# Mutating a nanobody against an Enterococcus toxin domain

The target is a polymorphic toxin type 50 domain-containing protein from Enterococcus, and the sequence here may cover just one domain. The site spans helices, strands and loops, with many lysines and arginines set among aromatic and aliphatic side chains.

Target sequence: MKDFRYDNKYDNIRSKINAEKFNRHIRGTKEYEAYLARGTRTGQAPSYLTISAKKAQQLISENVKDFNIAKQRIDFGSNIGYYVDQKTGKTQATTVGVVHVSKTGIHIVPTRPRGG

Starting nanobody (VHH): QLQLVESGGGLVQAGGSLRLSCTASGRFETMGWFRQGPGKEREFVALIDLEDGDTYYADSVKGRFTISRDNAKNTLYLQMNSLKSEDTAVYYCAASFDPSALGDEFDYWGKGTRVTVSS

Computed backbone of the complex, before any changes:
Amino acid sequence: MKDFRYDNKYDNIRSKINAEKFNRHIRGTKEYEAYLARGTRTGQAPSYLTISAKKAQQLISENVKDFNIAKQRIDFGSNIGYYVDQKTGKTQATTVGVVHVSKTGIHIVPTRPRGG
Amino acid sequence: QLQLVESGGGLVQAGGSLRLSCTASGRFETMGWFRQGPGKEREFVALIDLEDGDTYYADSVKGRFTISRDNAKNTLYLQMNSLKSEDTAVYYCAASFDPSALGDEFDYWGKGTRVTVSS
């Protein structure tokens, strides 16, 4: 799978976690509940993180080498949360996330673990 | 039944413009355009994150193509300018409920619309 890239070089902004986008994947937050309510077509909860924003920022700093890549799959090597398969509802602990970079910052979405 | 229906394909001269449309019957987290040229594998063209409006483009089309969405009409667009013969392909609309979906991980696909760029 080929990563998607930005042309713009706003590395300082793009390297810092966007709190609103991060919280969409943190259970119990207002952002997560709004996201859950919006996503009712599948009947499935969104994938969610079990790490703090501080830990996520540390993992990004340690693992992301090019902040011009808008979406990239990274195995962080430690549990970051749970992947929820949007077709089946199957929920699996994962070390793998897709790092999303936007003009307003960065965040992690948990995705399918290695081996499936 | 969820459906993606493309339209707007056709024959156009090199240097010309064309706008593709994709009407969706449901709300998705991400939508995009892919294309398959003669004898080639299907390739990514453009993607939009529908919550935030963030857009992503393949290098080969950056600066020439623009992806956009009309939420009221539930319609995705691809504005294609400065068309080249190498843009000749069947263009597919694709969608996913999973914001982590990349490339061929999209679950919902239209049937495609043909674009032919003549010299």
């Amino acid at each position: 799978m080929k990563d998607f890239r930005y042309d713009n070089k706003y590395d300082n902004i793009r390297s810092k976690i966007n709190a609103e986008k991060f919280n969409r994947h943190i259970r119990g937050t207002k952002e997560y509940e709004a996201y859950l309510a919006r996503g009712t077509r599948t009947g499935q909860a969104p994938s969610y993180l079990t790490i703090s924003a501080k830990k996520a920022q540390q993992l990004i700093s340690e693992n992301v080498k090019d902040f011009n890549i808008a979406k990239q799959r990274i195995d962080f090597g430690s549990n970051i949360g749970y992947y929820v398969d949007q077709k089946t509802g199957k929920t699996q602990a994962t070390t793998v996330g897709v790092v999303h970079v936007s003009k307003t910052g960065i965040h992690i979405v948990p995705t399918r673990p290695r081996g499936g | 039944q969820l459906q993606l229906v493309e339209s707007g394909g056709g024959l156009v001269q090199a240097g010309g413009s064309l706008r593709l449309s994709c009407t969706a019957s449901g709300r998705f987290e991400t939508m995009g355009w892919f294309r398959q040229g003669p004898g080639k594998e299907r390739e990514f063209v453009a993607l939009i994150d529908l919550e935030d409006g963030d857009t992503y483009y393949a290098d080969s089309v950056k600066g020439r193509f623009t992806i956009s969405r009309d939420n009221a009409k539930n319609t995705l667009y691809l504005q294609m300018n400065s068309l080249k013969s190498e843009d000749t392909a069947v263009y597919y609309c694709a969608a996913s409920f999973d914001p982590s979906a990349l490339g061929d991980e999209f679950d919902y696909w239209g049937k495609g619309t043909r674009v032919t760029v003549s010299s």

All structures and binding effects here come from computation, not from measurement. Residues are numbered sequentially along each chain, not by an antibody scheme. Each round mutates the parent, meaning the best design so far.

## Round 1: Glu51 to Asp

What happens if Glu51, in the binder's CDR2 loop, shortens to Asp?

Prediction: binding is about the same, and the starting design remains the parent. Glu51 lies against target Arg24 and Arg38 and forms salt bridges with both, whereas Asp reaches only Arg24. Binder Asp52 also loses its bridge to target Arg24, and binder Asp54 its bridge to target Lys21, so this charged network seems to have some slack.

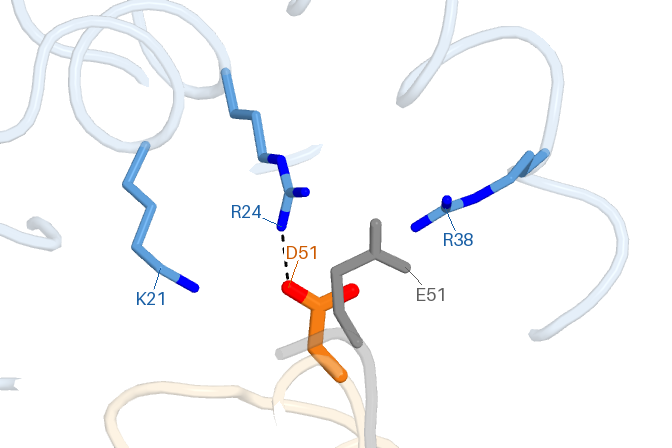
Glu51 to Asp near target Lys21, Arg24 and Arg38, with the old side chain gray, the new one orange and target residues blue. Each close-up shows one of several predicted models, with close polar atoms joined by dashes; a bond that most other predictions lack is treated as absent in the text.

## Round 2: Asp52 to Ala

Next door, what does changing binder Asp52 to Ala do?

Prediction: binding is weaker, so Asp stays. Asp52 pairs with Lys21 and Arg24 on a target helix, which a methyl group cannot do. Losing the charge is a plausible cause, though the mutant cannot be placed reliably on the target.

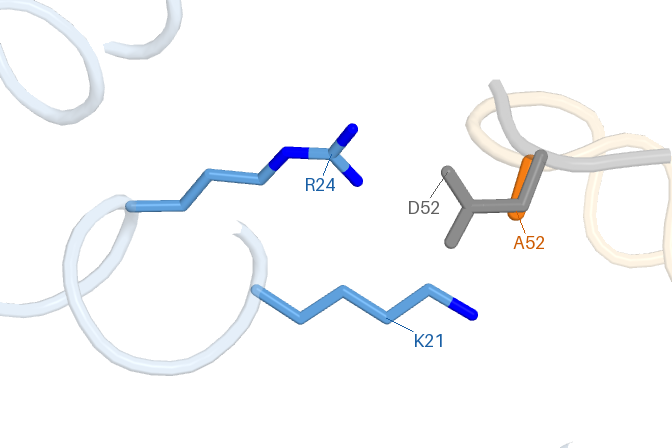
Asp52 to Ala, with target Lys21 and Arg24.

## Round 3: Tyr56 to Met, Asp104 to Leu, Asp107 to Gln

Suppose binder Tyr56, at the edge of CDR2, becomes Met, while in CDR3 Asp104 becomes Leu and Asp107 becomes Gln. What follows?

Prediction: the trio weakens binding and is dropped. Tyr56 rests on target Tyr6, Ala70 and Lys71, but the nanobody shifts and Met meets target Phe4 and Arg5 instead. Leu104 settles against target Met1 and Phe4, where Asp only grazed Met1, and Gln107 gives up the salt bridge to target Lys87. The new nonpolar contacts apparently fail to repay the losses, but no single mutation can be blamed.

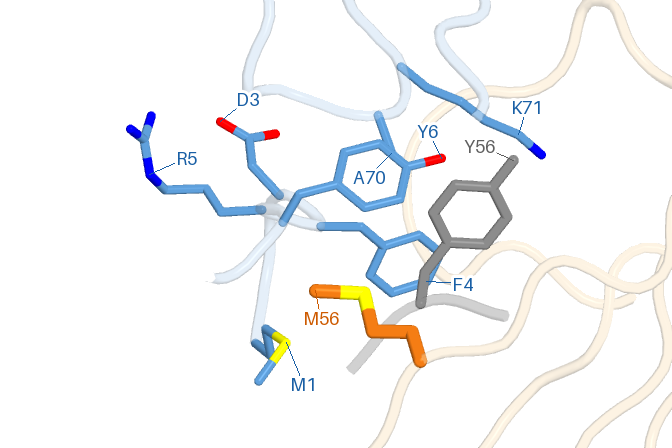
Tyr56 to Met, with target Phe4, Arg5, Tyr6, Ala70 and Lys71.

## Round 4: Thr30 to Ser

In the binder's CDR1, how does Thr30 to Ser fare?

Prediction: binding hardly changes, and the parent stands. Thr30 only brushes target Lys71, and Ser has no lasting contact, so the missing methyl group probably contributes little.

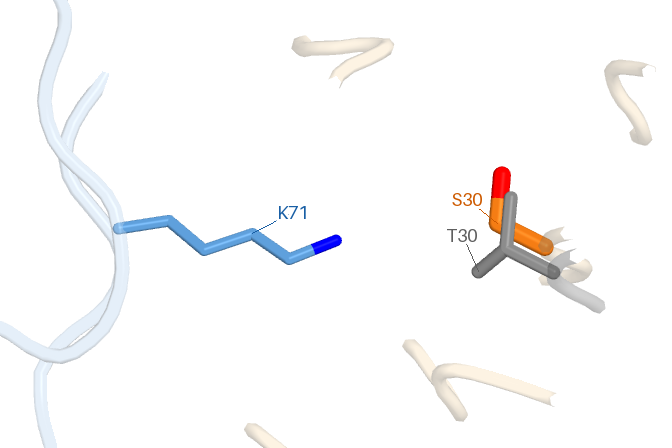
Thr30 to Ser, with target Lys71.

## Round 5: Leu102 to Arg

What would you expect from Leu102 to Arg in the binder's CDR3?

Prediction: binding is far weaker, and Leu is retained. Leu102 nestles against Lys71 and Val98 on the target's strands. No dependable pose emerges with Arg, but it likely disrupts this nonpolar packing while bringing positive charge near target Lys71 and Arg73.

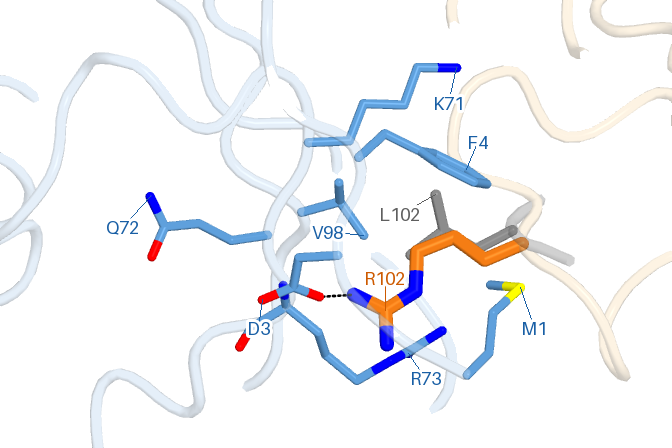
Leu102 to Arg, with target Lys71, Arg73 and Val98.

## Round 6: Asp52 to Gln, Phe97 to Asn, Leu102 to Asp

How does the binder respond to Asp52 to Gln, combined with Phe97 to Asn and Leu102 to Asp in CDR3?

Prediction: much weaker binding results, and the parent is unchanged. The mutations remove the acid facing target Lys21 and Arg24, the ring lying on target Arg41 and Thr42, and the leucine against target Lys71 and Val98. The new pose is too uncertain to read. Earlier rounds cast suspicion on positions 52 and 102, but the effects cannot be separated.

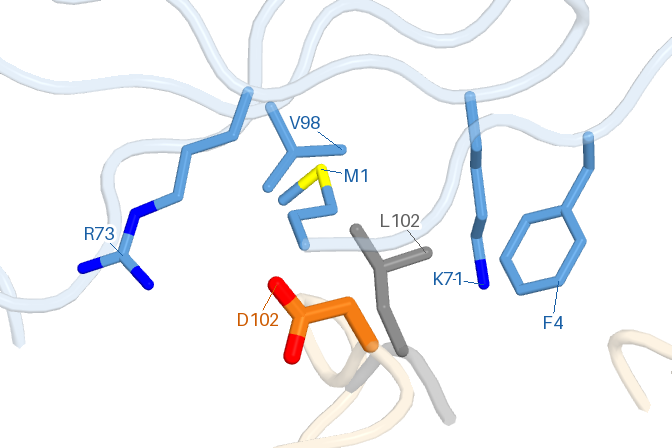
Leu102 to Asp, with target Lys71, Arg73 and Val98.

## Round 7: Glu51 to Tyr

Back in CDR2, what if binder Glu51 becomes Tyr?

Prediction: binding is stronger, and this mutant becomes the parent. Tyr gives up the salt bridges to target Arg24 and Arg38, yet still lies against both and adds target Tyr35. An aromatic ring can stack with arginine's flat guanidinium group, which may explain the gain. Elsewhere, binder Glu29 hydrogen-bonds to target Tyr35, binder Asp49 pairs with target Arg24, and binder Tyr56 reaches target His100.

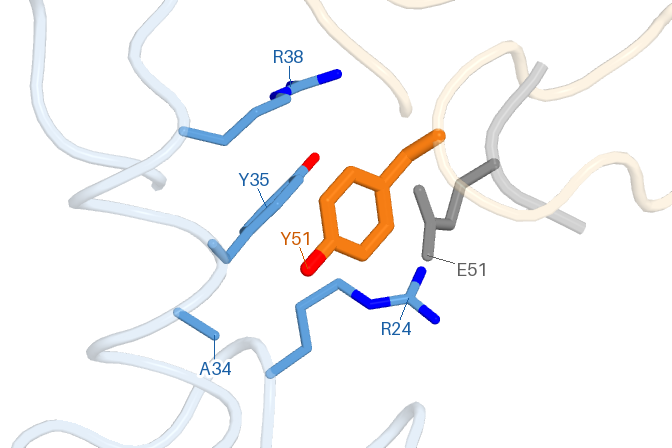
Glu51 to Tyr, with target Arg24, Ala34, Tyr35 and Arg38.

## Round 8: Tyr56 to Glu

What comes of changing binder Tyr56 to Glu?

Prediction: there is little difference in binding, so Tyr stays. In this parent the ring spreads over target Ala70, Lys71, His100, Val101 and Ser102, while Glu keeps only Ala70. Either that broad contact is worth little, or changes elsewhere compensate, such as a new hydrogen bond from binder Ser100 to target His100.

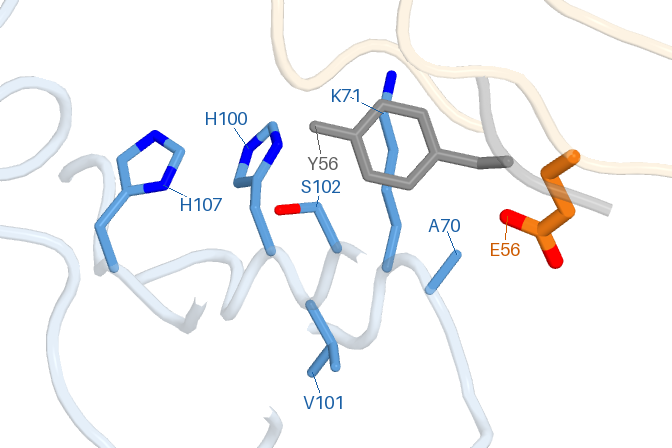
Tyr56 to Glu, with target Ala70, Lys71, His100, Val101 and Ser102.

## Round 9: Tyr51 to His, Ser100 to Ala, Leu102 to Ile

Where do Tyr51 to His, Ser100 to Ala and Leu102 to Ile together leave the binder?

Prediction: binding weakens, and none is kept. His51 touches the same residues as Tyr. In CDR3, Ala100 still meets target Val98 and Val109 but lacks serine's hydrogen bond to target Thr111. Ile102 holds target Lys71 while losing Gln72, Arg73 and Val98, perhaps because it branches closer to the backbone. Any of these mutations could contribute.

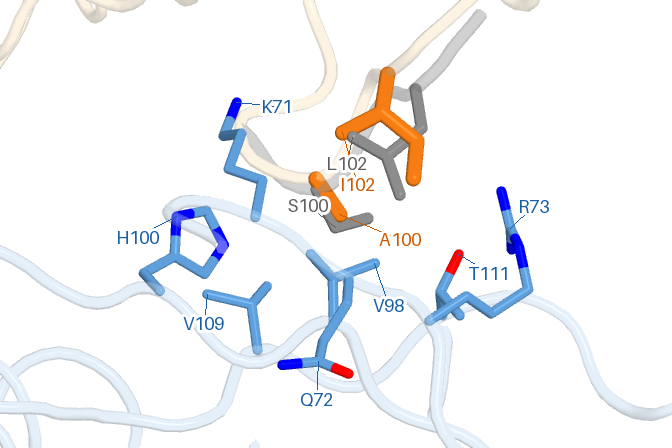
Leu102 to Ile and Ser100 to Ala, with target Lys71, Gln72, Arg73, Val98, Val109 and Thr111.

## Round 10: Glu29 to Asp

In CDR1, what is the effect of shortening binder Glu29 to Asp?

Prediction: binding stays level, and the parent carries on. Asp preserves the salt bridge to target Arg38 but loses the packing and hydrogen bond with target Tyr35, suggesting that those contacts add little.

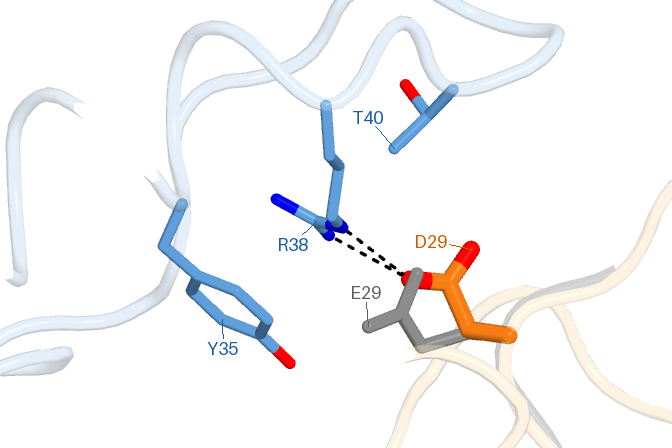
Glu29 to Asp, with target Tyr35, Arg38 and Thr40.

## Round 11: Asp49 to Ile, Tyr56 to His, Asp98 to Gly

Take Asp49 to Ile and Tyr56 to His around the binder's CDR2, plus Asp98 to Gly in CDR3. What do you expect?

Prediction: this combination binds far more weakly and is discarded. In the parent, Asp49 pairs with target Arg24, Tyr56 covers the patch around target Ala70, and Asp98 leans on target Gln86. The mutant finds no trustworthy placement. Glycine might loosen CDR3, or Ile might distort CDR2, but the cause is unresolved.

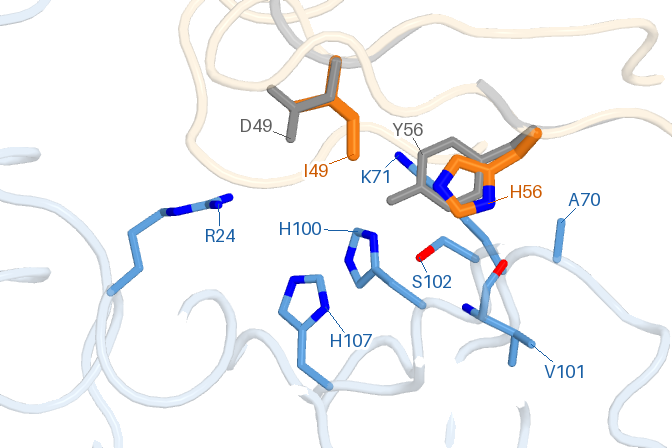
Tyr56 to His and Asp49 to Ile laid onto the parent's pose, with target Arg24, Ala70, Lys71 and His100.

## Round 12: Phe97 to Thr

What happens when binder Phe97 becomes Thr?

Prediction: binding is comparable, and Phe remains. The ring's contact with target Arg41 and Thr42 disappears, and Thr merely skims target Gln86. Meanwhile, binder framework residues Phe44 and Leu47 pick up target Phe4, which may offset the loss.

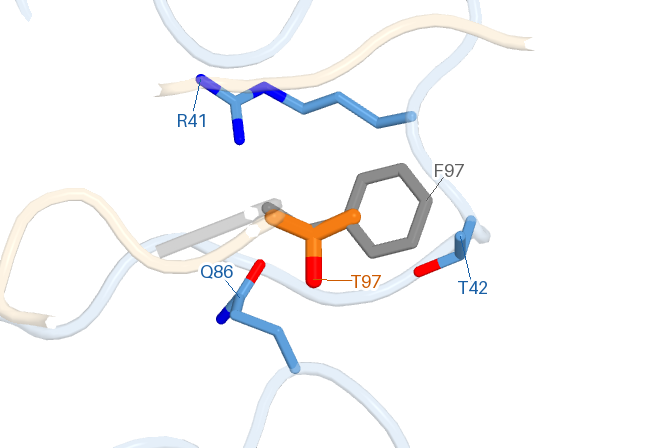
Phe97 to Thr, with target Arg41, Thr42 and Gln86.

## Round 13: Glu29 to Ala

Returning to CDR1, how does binder Glu29 to Ala turn out?

Prediction: binding strengthens, and Ala29 joins Tyr51 in the parent. The contacts with target Tyr35 and the salt bridge to target Arg38 go, and Ala scarcely reaches target Thr40. However, binder Arg27 now lies against Thr40 and forms a backbone-to-backbone hydrogen bond with target Arg41. A small neutral residue may let CDR1 settle against this loop in a way that neither Glu nor Asp allows.

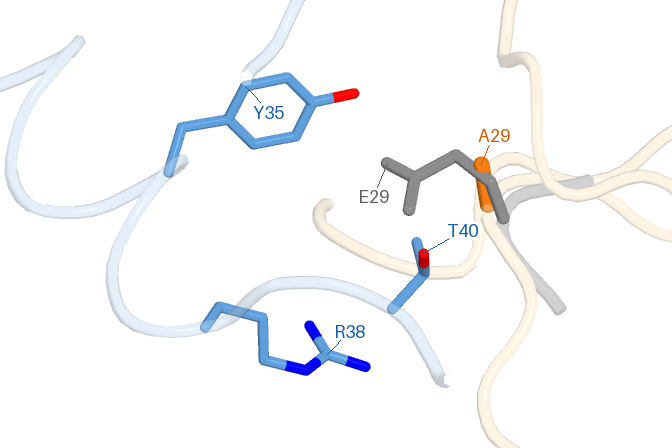
Glu29 to Ala, with target Tyr35, Arg38 and Thr40.

## Round 14: Thr30 to Val, Tyr56 to Ile, Phe106 to Tyr

What if the binder takes Thr30 to Val, Tyr56 to Ile and, in CDR3, Phe106 to Tyr?

Prediction: the set gives stronger binding, and all three pass into the parent. Val30, like Thr, just grazes target Lys71, and neither residue at 106 makes a persistent contact. Ile56 keeps target Ala70 and Lys71 and trades Val101 and Ser102 for Tyr6, a reasonable setting for a nonpolar side chain. The contacts do not clearly explain the gain or single out one mutation.

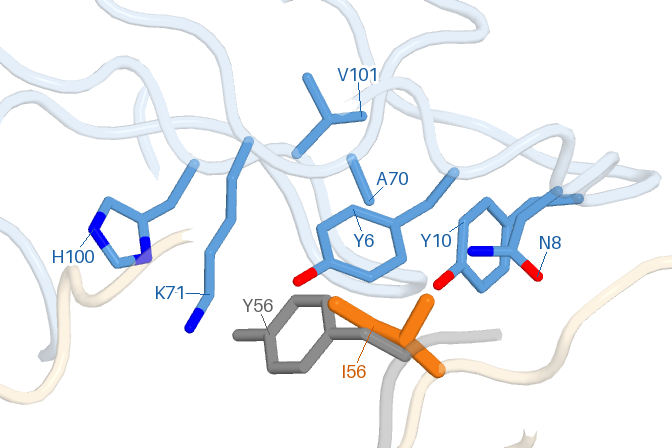
Tyr56 to Ile, with target Tyr6, Ala70, Lys71 and Val101.

## Round 15: Arg27 to Gln

What does Arg27 to Gln do in the binder's CDR1?

Prediction: binding is essentially unchanged, so Arg stays. Gln removes a positive charge near target Arg38 while keeping the contact with target Thr40 and the hydrogen bonds to the backbone of Arg38 and Arg41. It also bonds to the backbone of target Gly39. Binder Arg69 now sits near target Arg38, however, possibly cancelling any relief from repulsion.

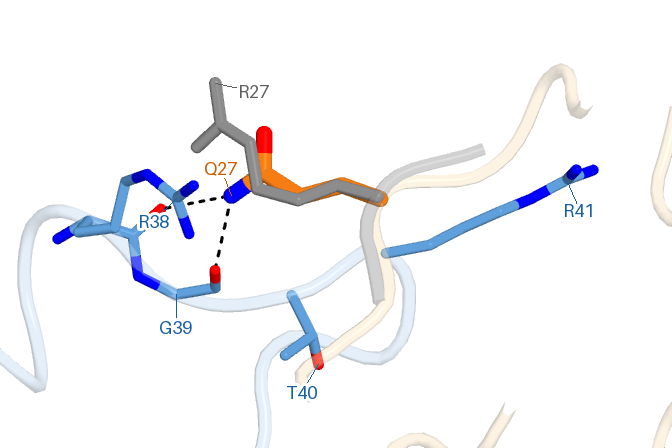
Arg27 to Gln, with target Arg38, Gly39, Thr40 and Arg41.

## Round 16: Tyr51 to Phe

What follows if binder Tyr51 becomes Phe?

Prediction: the two bind about equally, and the parent keeps Tyr. Phe lies against the same target Arg24, Tyr35 and Arg38, and adds Ala34. The benefit at this position therefore seems to come from the ring, with the hydroxyl optional.

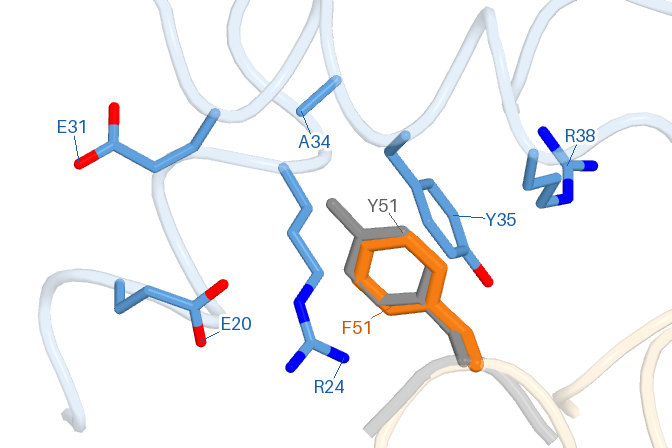
Tyr51 to Phe, with target Arg24, Ala34, Tyr35 and Arg38.

## What does this target want from a binder?

The best design comes from round 14 and carries Glu29 to Ala, Thr30 to Val, Glu51 to Tyr, Tyr56 to Ile and Phe106 to Tyr. Its predicted binding is far stronger than the starting design's, and its interface is modelled with confidence.

Final nanobody: QLQLVESGGGLVQAGGSLRLSCTASGRFAVMGWFRQGPGKEREFVALIDLYDGDTIYADSVKGRFTISRDNAKNTLYLQMNSLKSEDTAVYYCAASFDPSALGDEYDYWGKGTRVTVSS

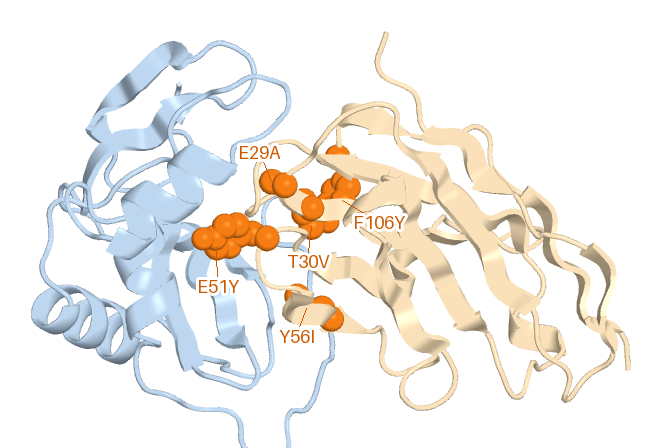
The whole final complex, with the target pale blue, the binder pale orange and side chains that differ from the start as orange spheres.

Against the target's helices, the predictions favor Tyr or Phe at binder position 51, lying on target Arg24, Tyr35 and Arg38, beside an Asp at 52 that pairs with target Lys21 and Arg24. Against the strands, they favor Leu at binder position 102, next to target Lys71. In CDR1 they prefer a small neutral Ala at 29 to either acid, with the backbone at 27 bonding to target Arg41.

Binder Ser100 and the salt bridges from binder Glu105 and Asp107 to target Arg73 and Lys87 support the modelled interface, though none is tested alone. Binder positions 27, 30, 56 and 97 each tolerate a substitution, while Val30, Ile56 and Tyr106 are favored only as a set.

The predictions argue against stripping the acid from binder position 52, putting a charge at 102, or combining Ile49, His56 and Gly98. They also discourage answering every target arginine with an acid: at binder positions 51 and 29, predicted binding is stronger when salt bridges give way to an aromatic ring and a small side chain, respectively.